# Fitting a nanobody to a helical surface of an L7Ae-family protein

The surface covered by the binder was mostly helical, with leucine and phenylalanine side chains lying among small polar residues and several lysines. It belonged to a ribosomal protein L7Ae/L30e/S12e/Gadd45 domain-containing protein from a Tissierellia bacterium.

Target sequence: MNSGEVWKTKVLSLLGFAAKSGNLVTGSFAVDRALKEGSIDLLLFSEETSKKTIASFLHQRDLPSAVLTDSATMSKLTGVSNRHVFAVKRGKLAEAMIKEISRR

The binder was a nanobody (VHH) of 114 residues, numbered sequentially rather than by an antibody scheme. Its variable loops are called CDR1, CDR2 and CDR3.

Starting sequence: QVQLVESGGGLVQAGGSLRLSCAASGSDVSDGIYGWYRQAPGKQRELVAAIISEGSTFYADSVKGRFTLSRDNAKNTVYLQMNSLKPEDTAVYYCNVITDDEYWGQGTQVTVSS

Structure prediction before any mutation:
């Protein structure tokens, strides 16, 4: 992991915890549905996610967002494969991740 | 140089309790993200609980309501109180901290007998 990006290291650790604690929505279809329901505070993308895809999600809702790392690393942390779009549910975990992202 | 030393593991009967300690040196426990992870034989290491610098704590669903993570800034130590232990909690427990880099302890064995 790159030691020069402390905010990203912290966000990736919290991403793994979000997955394990039931606070993470994974995959474009599920995230699109969750945004409609209004309980999402943070959007996260893999490095492979196209700018067009990122823009389409942010156009739906103007939420904090970040591009984190490659899809393989994100799959290991979250326990789901072939996902590029993730959403963190409203709560203290999302707040902590947003705070770290603001230090980018 | 950050160093983490775990202690408090052991053998306990199901339904019992243990308190794990992670003593830190070279970093304040109020700095960074401290976590407990566990690895059972033949399984991948998994997140159990984390505490961030602000003091908020987060738990895996499998341990919510049974485990409590806390820190003592004066002793520079993070604790994992494990109650209502189950045989499924048997694992090596590792303390971890993320600051400007990632550091791990050596692990402490927890064995829960039925």
């Amino acid at each position: 992991m790159n030691s020069g990006e402390v905010w990203k290291t912290k966000v990736l650790s919290l991403l793994g915890f979000a997955a394990k604690s039931g606070n993470l929505v994974t995959g474009s279809f599920a995230v699109d549905r969750a945004l409609k329901e209004g309980s999402i505070d943070l959007l996260l993308f893999s490095e492979e996610t196209s700018k067009k895809t990122i823009a389409s999600f942010l156009h739906q809702r103007d939420l904090p967002s970040a591009v984190l790392t490659d899809s393989a690393t994100m799959s290991k942390l979250t326990g789901v494969s072939n996902r590029h779009v993730f959403a963190v549910k409203r709560g203290k975990l999302a707040e902590a991740m947003i705070k770290e992202i603001s230090r980018r | 140089q950050v160093q983490l030393v775990e202690s408090g593991g052991g053998l306990v009967q199901a339904g019992g309790s243990l308190r794990l300690s992670c003593a830190a040196s070279g970093s304040d426990v109020s700095d960074g993200i401290y976590g407990w992870y566990r690895q059972a034989p033949g399984k991948q290491r998994e997140l159990v609980a984390a505490i961030i610098s602000e003091g908020s704590t987060f738990y895996a669903d499998s341990v919510k309501g049974r485990f409590t993570l806390s820190r003592d800034n004066a002793k520079n130590t993070v604790y994992l109180q494990m109650n209502s232990l189950k045989p499924e909690d048997t694992a090596v427990y590792y303390c971890n901290v993320i600051t400007d880099d990632e550091y791990w302890g050596q692990g402490t064995q927890v064995t829960v007998s039925s």

In each round, a script mutated the parent sequence, meaning the best design up to that point. All structures and outcomes here were computed rather than measured, and real binding may differ.

## Round 1: I52F

Mutant I52F, in CDR2, showed diminished predicted binding and was dropped. A branched aliphatic side chain became a larger aromatic ring, but neither design could be placed reliably on the target, so no contact explained the result.

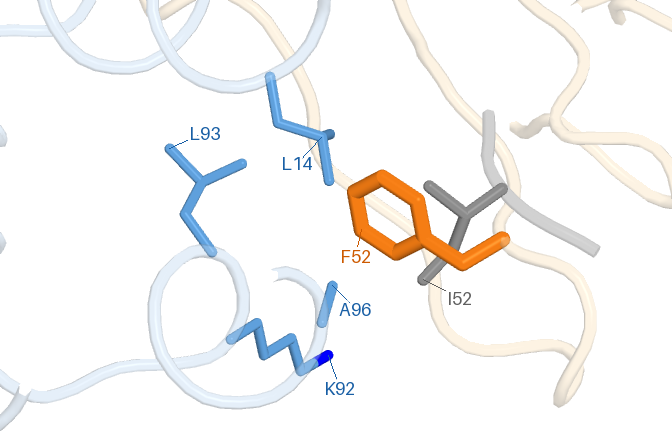
I52F beside target Leu14, Lys92, Leu93 and Ala96, with the old side chain in gray, the new one in orange and target residues in blue. Each close-up shows one of several predicted models, with close polar atoms joined by dashes; the description keeps to bonds found in a majority of the models.

## Round 2: F58G

For the F58G variant, predicted affinity declined, and the starting sequence remained the parent. Glycine removed a ring from CDR2 and allowed more backbone freedom. Either could have mattered, but the binding geometry was uncertain both before and after.

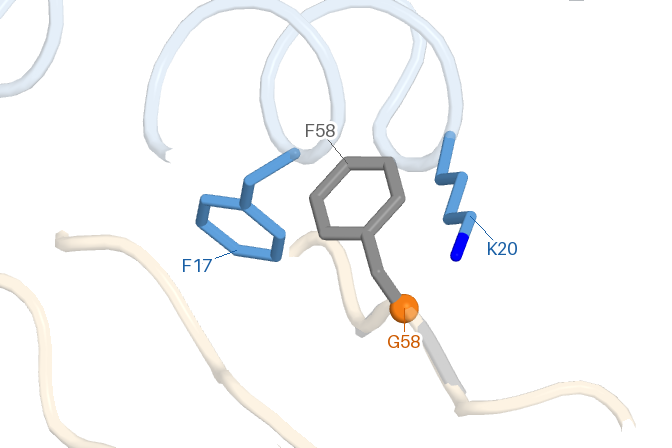
F58G near target Phe17 and Lys20, with the old binder laid onto the new pose.

## Round 3: T99V

The sequence containing T99V was predicted to bind far more tightly and became the parent sequence. Exchanging a hydroxyl for a methyl group in CDR3 gave the nanobody a well-defined position on the target. Yet Val99 only grazed target Val6 and Lys10, so the benefit may have come from settling the loop rather than from direct packing.

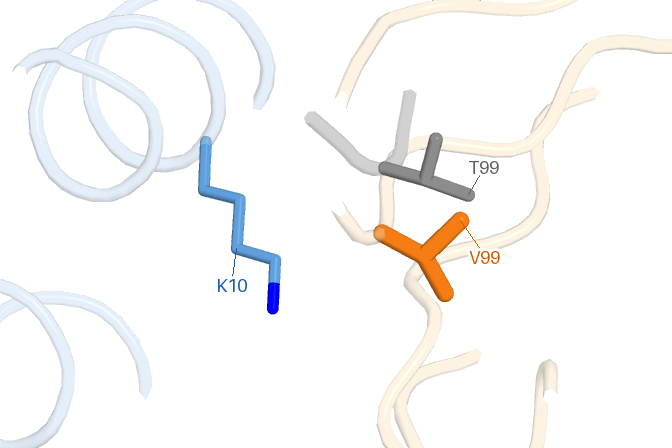
T99V beside target Lys10.

## Round 4: F58I and I98S

Relative to the parent sequence, F58I with I98S was expected to bind worse, and the pair was discarded. Binder Phe58 had rested against target Leu14, Lys92 and Leu93, whereas Ile58 met target Phe17. In CDR3, Ile98 had packed against target Thr9 and Lys10, while Ser98 hydrogen-bonded to target Ser13.

The nanobody also shifted. Its Ile52 gained target Leu14, Phe17 and Lys92, but its Leu47 left target Gly16 and Lys20, and its Asp61 lost a backbone hydrogen bond to that lysine. The new contacts apparently did not repay these losses, though neither mutation could be blamed alone.

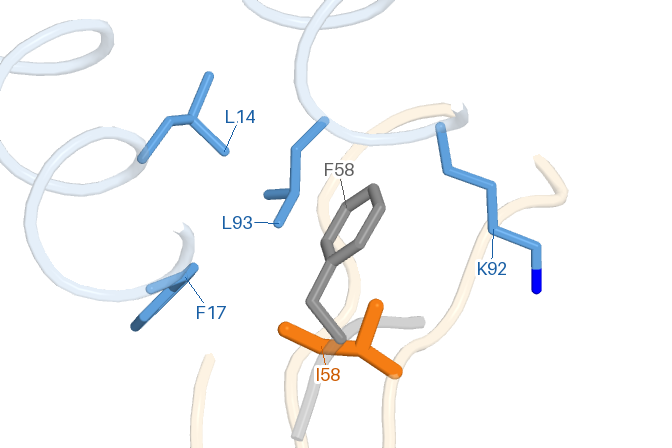
F58I among target Leu14, Phe17, Lys92 and Leu93.

## Round 5: F58V

For the F58V variant, modelled binding deteriorated sharply, so Phe58 stayed. Valine reached target Phe17 and Leu93 but gave up Leu14 and Lys92. Binder Ile52 gained the same partners as in round 4, and the framework again suffered: Leu47 lost target Gly16, and Asp61 lost its hold on target Lys20 and Ser21. In this parent, shrinking residue 58 seemed to loosen the framework's grip.

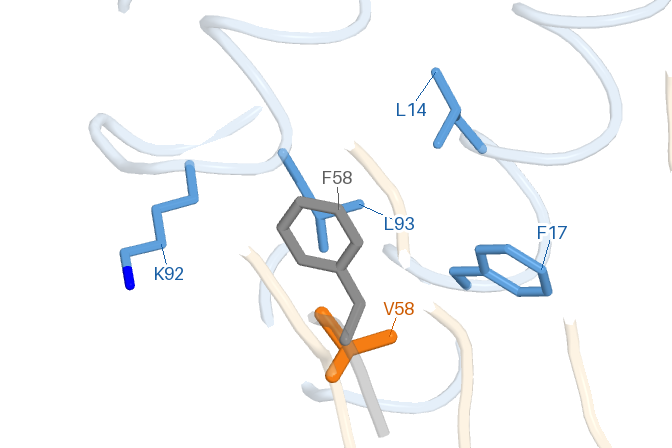
F58V among target Leu14, Phe17, Lys92 and Leu93.

## Round 6: S56T

Mutant S56T roughly preserved predicted binding and was not adopted. In CDR2, Ser56 had only brushed target Lys92, while threonine, with its extra methyl group, packed against it. Binder Phe58 also gained target Phe17, but the added contacts brought no clear advantage.

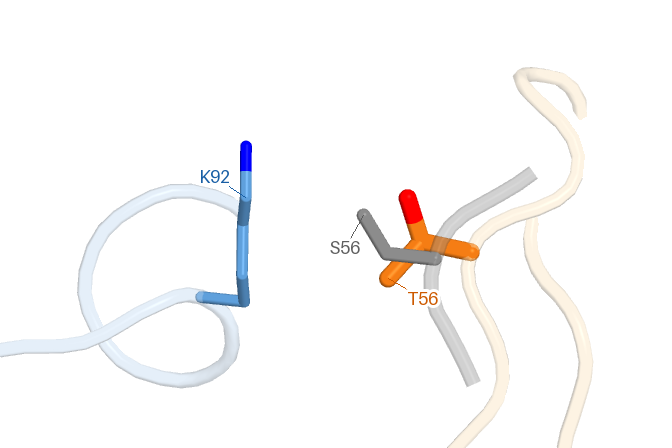
S56T beside target Lys92.

## Round 7: I98Y and D101G

For the variant with I98Y and D101G, computed affinity fell steeply, and the parent was kept. Binder Ile98 had lain against target Thr9 and Lys10, with binder Asp101 lightly touching target Met1 and Val6. After mutation, no reliable placement remained. A bulky tyrosine or a flexible glycine could each have disturbed CDR3.

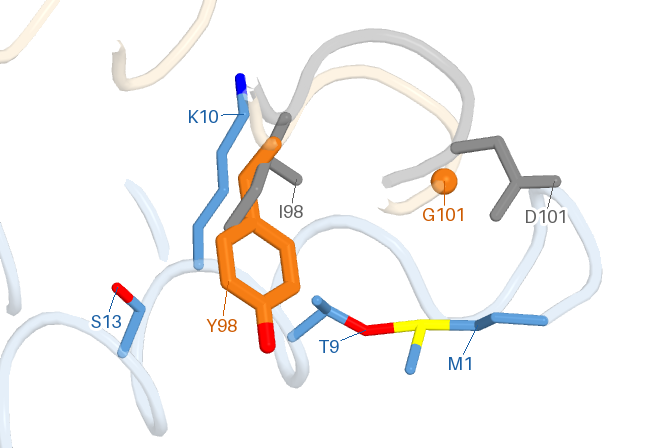
I98Y and D101G near target Met1, Thr9, Lys10 and Ser13, with the variant laid onto the earlier design's pose.

## Round 8: S53V and S56R

The sequence containing S53V and S56R was predicted to bind much more loosely and was rejected. In CDR2, Ser53 had lacked a consistent partner and Ser56 had skimmed target Lys92. The variant's position on the target was uncertain. Arginine beside that lysine may have caused charge repulsion, although valine could also have altered the loop.

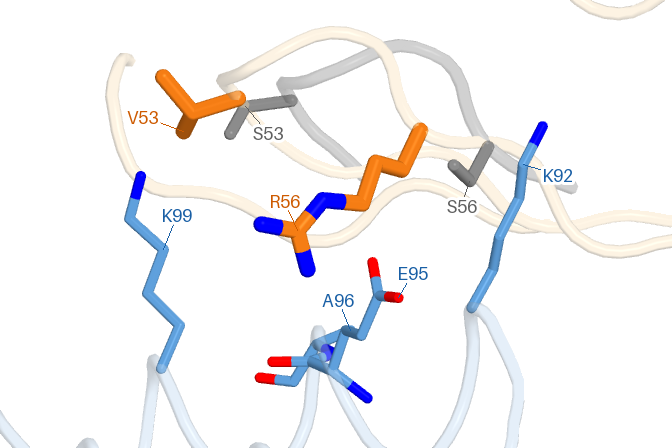
S56R and S53V near target Lys92, Glu95, Ala96 and Lys99.

## Round 9: F58L and I98N

Relative to the parent sequence, F58L with I98N was expected to bind far worse and was set aside. The mutations altered two packing sites at once, one against target Leu14, Lys92 and Leu93 and the other against target Thr9 and Lys10. The complex became poorly defined, plausibly because both sites lost nonpolar surface.

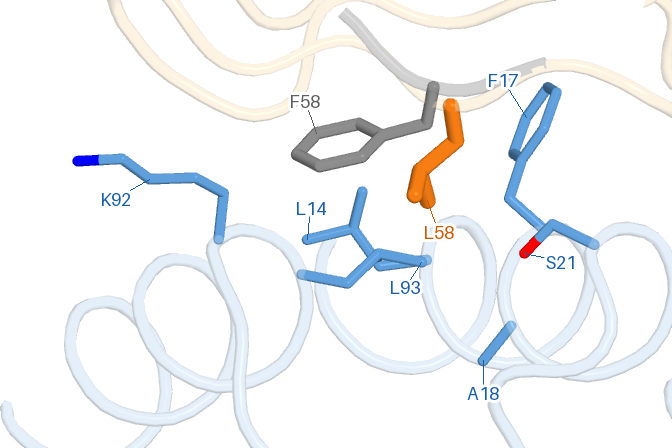
F58L near target Leu14, Phe17, Ala18, Ser21, Lys92 and Leu93, with the variant laid onto the earlier design's pose.

## Round 10: I33L

For the I33L variant, modelled binding improved, and the mutation joined T99V in the parent sequence. This CDR1 residue packed against target Lys10 and Leu14 both before and after, while binder Leu47 lost target Lys20. The contacts therefore did not explain the gain. Leucine branches farther from the backbone and may simply have fitted more comfortably.

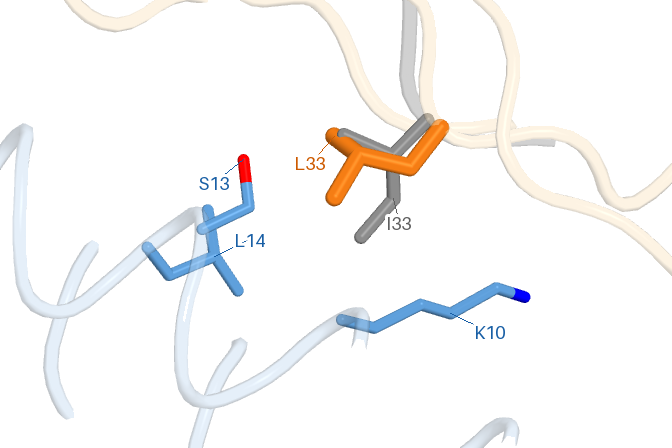
I33L beside target Lys10, Ser13 and Leu14.

## Round 11: A50S and F58L

The mutant carrying A50S and F58L showed greatly diminished predicted binding and was dropped. Both CDR2 residues had contacted target Phe17, with Phe58 also covering target Leu14, Lys92 and Leu93. The variant had no dependable binding geometry. A hydroxyl beside the target's ring may have been costly to bury, but the leucine could equally have been responsible.

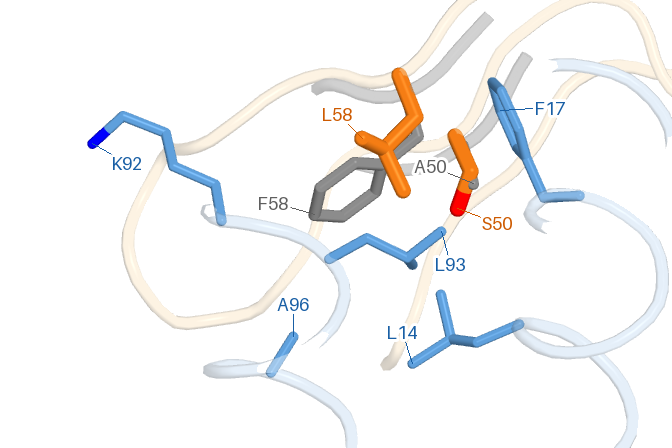
F58L and A50S near target Leu14, Phe17, Lys92, Leu93 and Ala96.

## Round 12: F58V and Y59V

For the variant with F58V and Y59V, predicted affinity improved, and both mutations were carried forward. Val58 kept only target Phe17, and Val59 retained tyrosine's light touch on target Ser21 but not on Phe17. Elsewhere, binder Tyr37, Leu47 and Ile52 gained packing against target Phe17, Lys20 and Leu14, respectively, although binder Asp31 lost its salt bridge to target Lys10.

F58V alone had fared very badly in round 5. Here it was accompanied by Val59 and the inherited Leu33, which suggested that its value depended on the surrounding sequence.

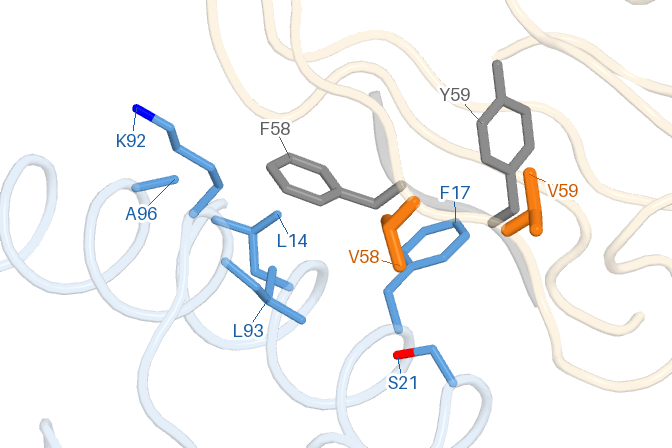
F58V and Y59V near target Leu14, Phe17, Ser21, Lys92, Leu93 and Ala96.

## Round 13: Y34F and E102V

The sequence containing Y34F and E102V was predicted to bind more tightly and became the parent. Residue 34, in CDR1, made no lasting target contact in either form. In CDR3, Glu102 had none either, whereas Val102 lightly touched target Met1 and Thr9. The salt bridge from binder Asp31 to target Lys10 also returned. Both mutations reduced polarity and may have adjusted the loops, but their contributions could not be separated.

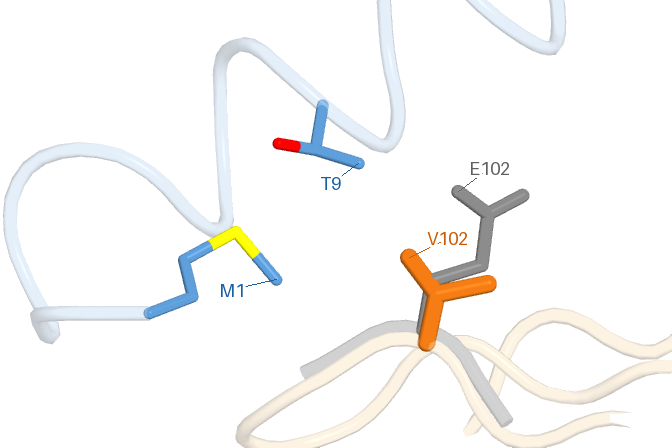
E102V beside target Met1 and Thr9.

## Round 14: V58S

Relative to the parent sequence, V58S was expected to bind far worse, so valine stayed. Val58 had packed against target Phe17, while serine contacted target Leu93 instead. A small polar side chain was probably a poor partner for this hydrophobic patch, where its hydroxyl would shed water for little return.

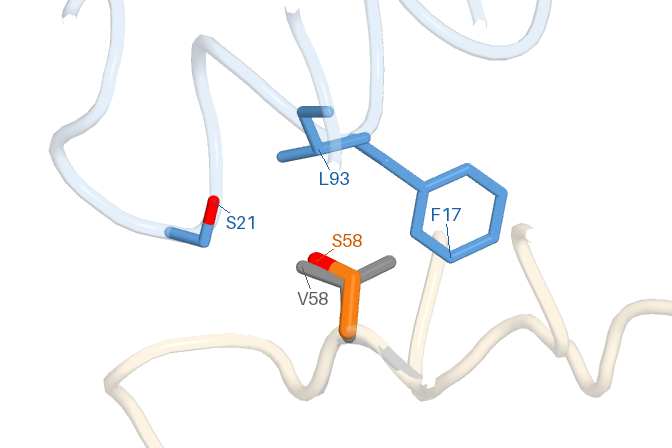
V58S near target Phe17, Ser21 and Leu93.

## Round 15: I98N

For the I98N variant, modelled binding deteriorated greatly, and isoleucine was retained. Asparagine still met target Lys10 but lost Thr9, and the hydrogen bond from binder Tyr37 to target Ser13 disappeared. This round isolated position 98, previously changed only in pairs. Threonine's methyl group and lysine's hydrocarbon stem offer nonpolar surface, which likely suited isoleucine better than an amide.

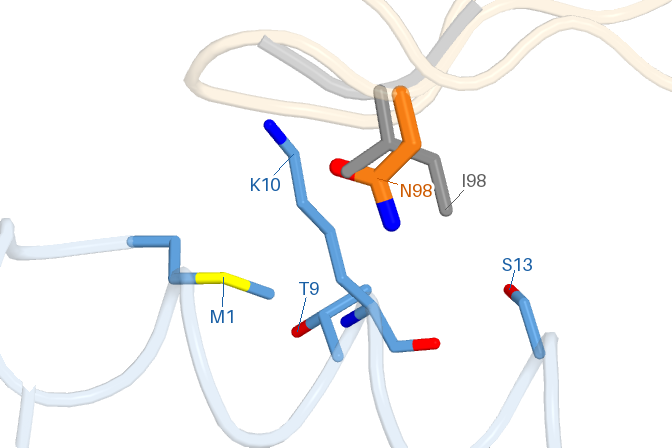
I98N near target Met1, Thr9, Lys10 and Ser13.

## Round 16: S56T and V59Y

The mutant carrying S56T and V59Y showed diminished predicted binding and was discarded. Binder residue 56 lay against target Lys92 either way. The restored Tyr59 grazed target Lys20 as well as Ser21, and binder Ile52 gained target Ala96, so lost contacts were not the explanation. Since S56T had been about neutral in an earlier parent, tyrosine was the likelier cause, though unproven.

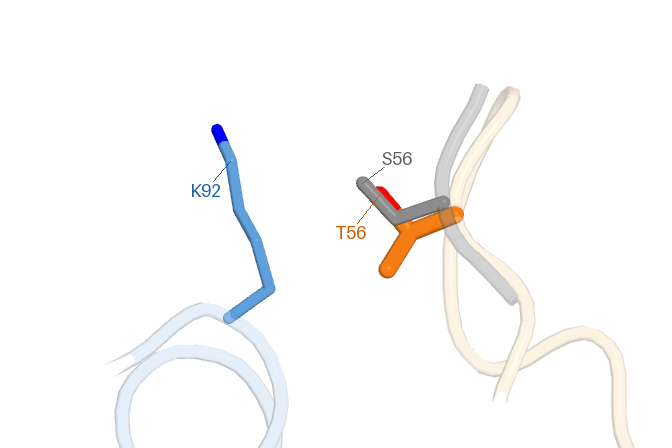
S56T beside target Lys92.

## Round 17: L33V and D101Y

For the variant with L33V and D101Y, computed affinity declined sharply, and the parent was unchanged. Binder Leu33 had packed against target Lys10 and Leu14, and binder Asp101 against target Met1. The variant could not be positioned with confidence. Valine may have been too short, or tyrosine too bulky for its place in CDR3.

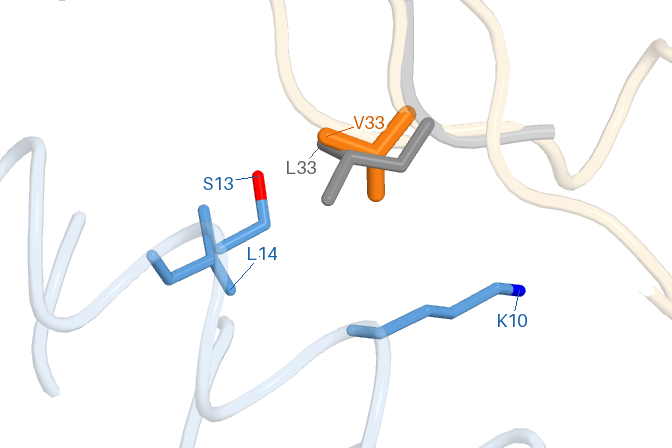
L33V beside target Lys10, Ser13 and Leu14.

## Round 18: I52T

The sequence containing I52T was predicted to bind about as tightly as the parent and did not replace it. Ile52 had covered target Leu14, Lys92 and Leu93, whereas threonine merely brushed target Ala96. Binder Tyr37 lost its hydrogen bond to target Ser13, and binder Ser56 its packing against target Lys92. However, binder Glu54 gained packing and a salt bridge with target Lys99, which may have compensated.

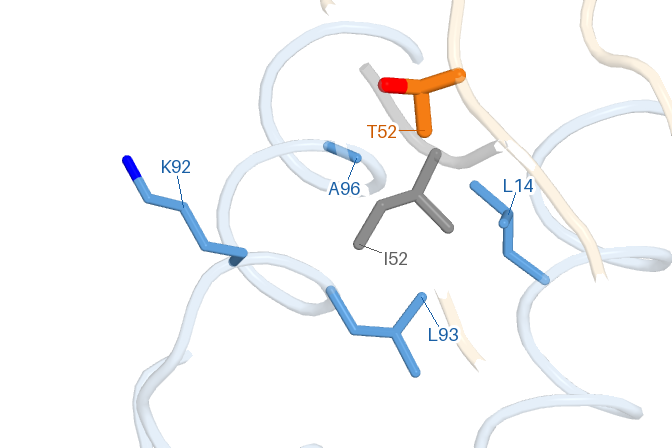
I52T near target Leu14, Lys92, Leu93 and Ala96.

## The resulting design

The best design came from round 13 and carried I33L, Y34F, F58V, Y59V, T99V and E102V. It was predicted to bind far better than the starting sequence, through a confidently modelled interface.

Final sequence: QVQLVESGGGLVQAGGSLRLSCAASGSDVSDGLFGWYRQAPGKQRELVAAIISEGSTVVADSVKGRFTLSRDNAKNTVYLQMNSLKPEDTAVYYCNVIVDDVYWGQGTQVTVSS

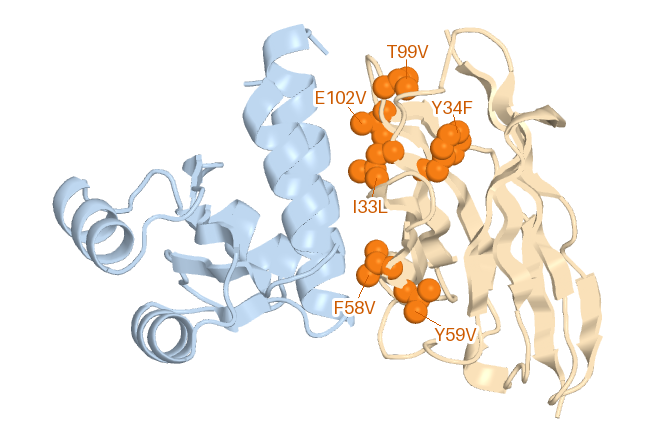
The whole final complex, with the target in pale blue, the binder in pale orange and side chains that differ from the start as orange spheres.

## What this target wants from a binder

The predictions favored nonpolar side chains of modest size against the target's helices. Binder Leu33 and Ile98 shared target Lys10 and reached its neighbors Leu14 and Thr9, respectively. Binder Tyr37, Leu47, Ala50 and Val58 surrounded target Phe17. Binder Ile52 covered target Leu14, Lys92 and Leu93, although threonine was tolerated there. Valine was strongly favored over threonine at binder position 99 despite little direct contact, and Val58 was favored only in the company of Val59 and Leu33.

Polar contacts completed the modelled interface. Binder Asp31 formed salt bridges with target Lys10 and Arg103, binder Tyr37 hydrogen-bonded to target Ser13, and the backbone of binder Asp61 paired with that of target Lys20. Serine or threonine sufficed at binder position 56.

The predictions argued against serine or glycine at binder position 58, asparagine at 98 and phenylalanine at 52. Arg56, Leu58, Ser50, Val33 and replacements of Asp101 also warranted caution in the binder, though they were tested only in pairs. Overall, the predictions favored side chains that fitted together across the loops and framework, and added contacts alone did not ensure a better design.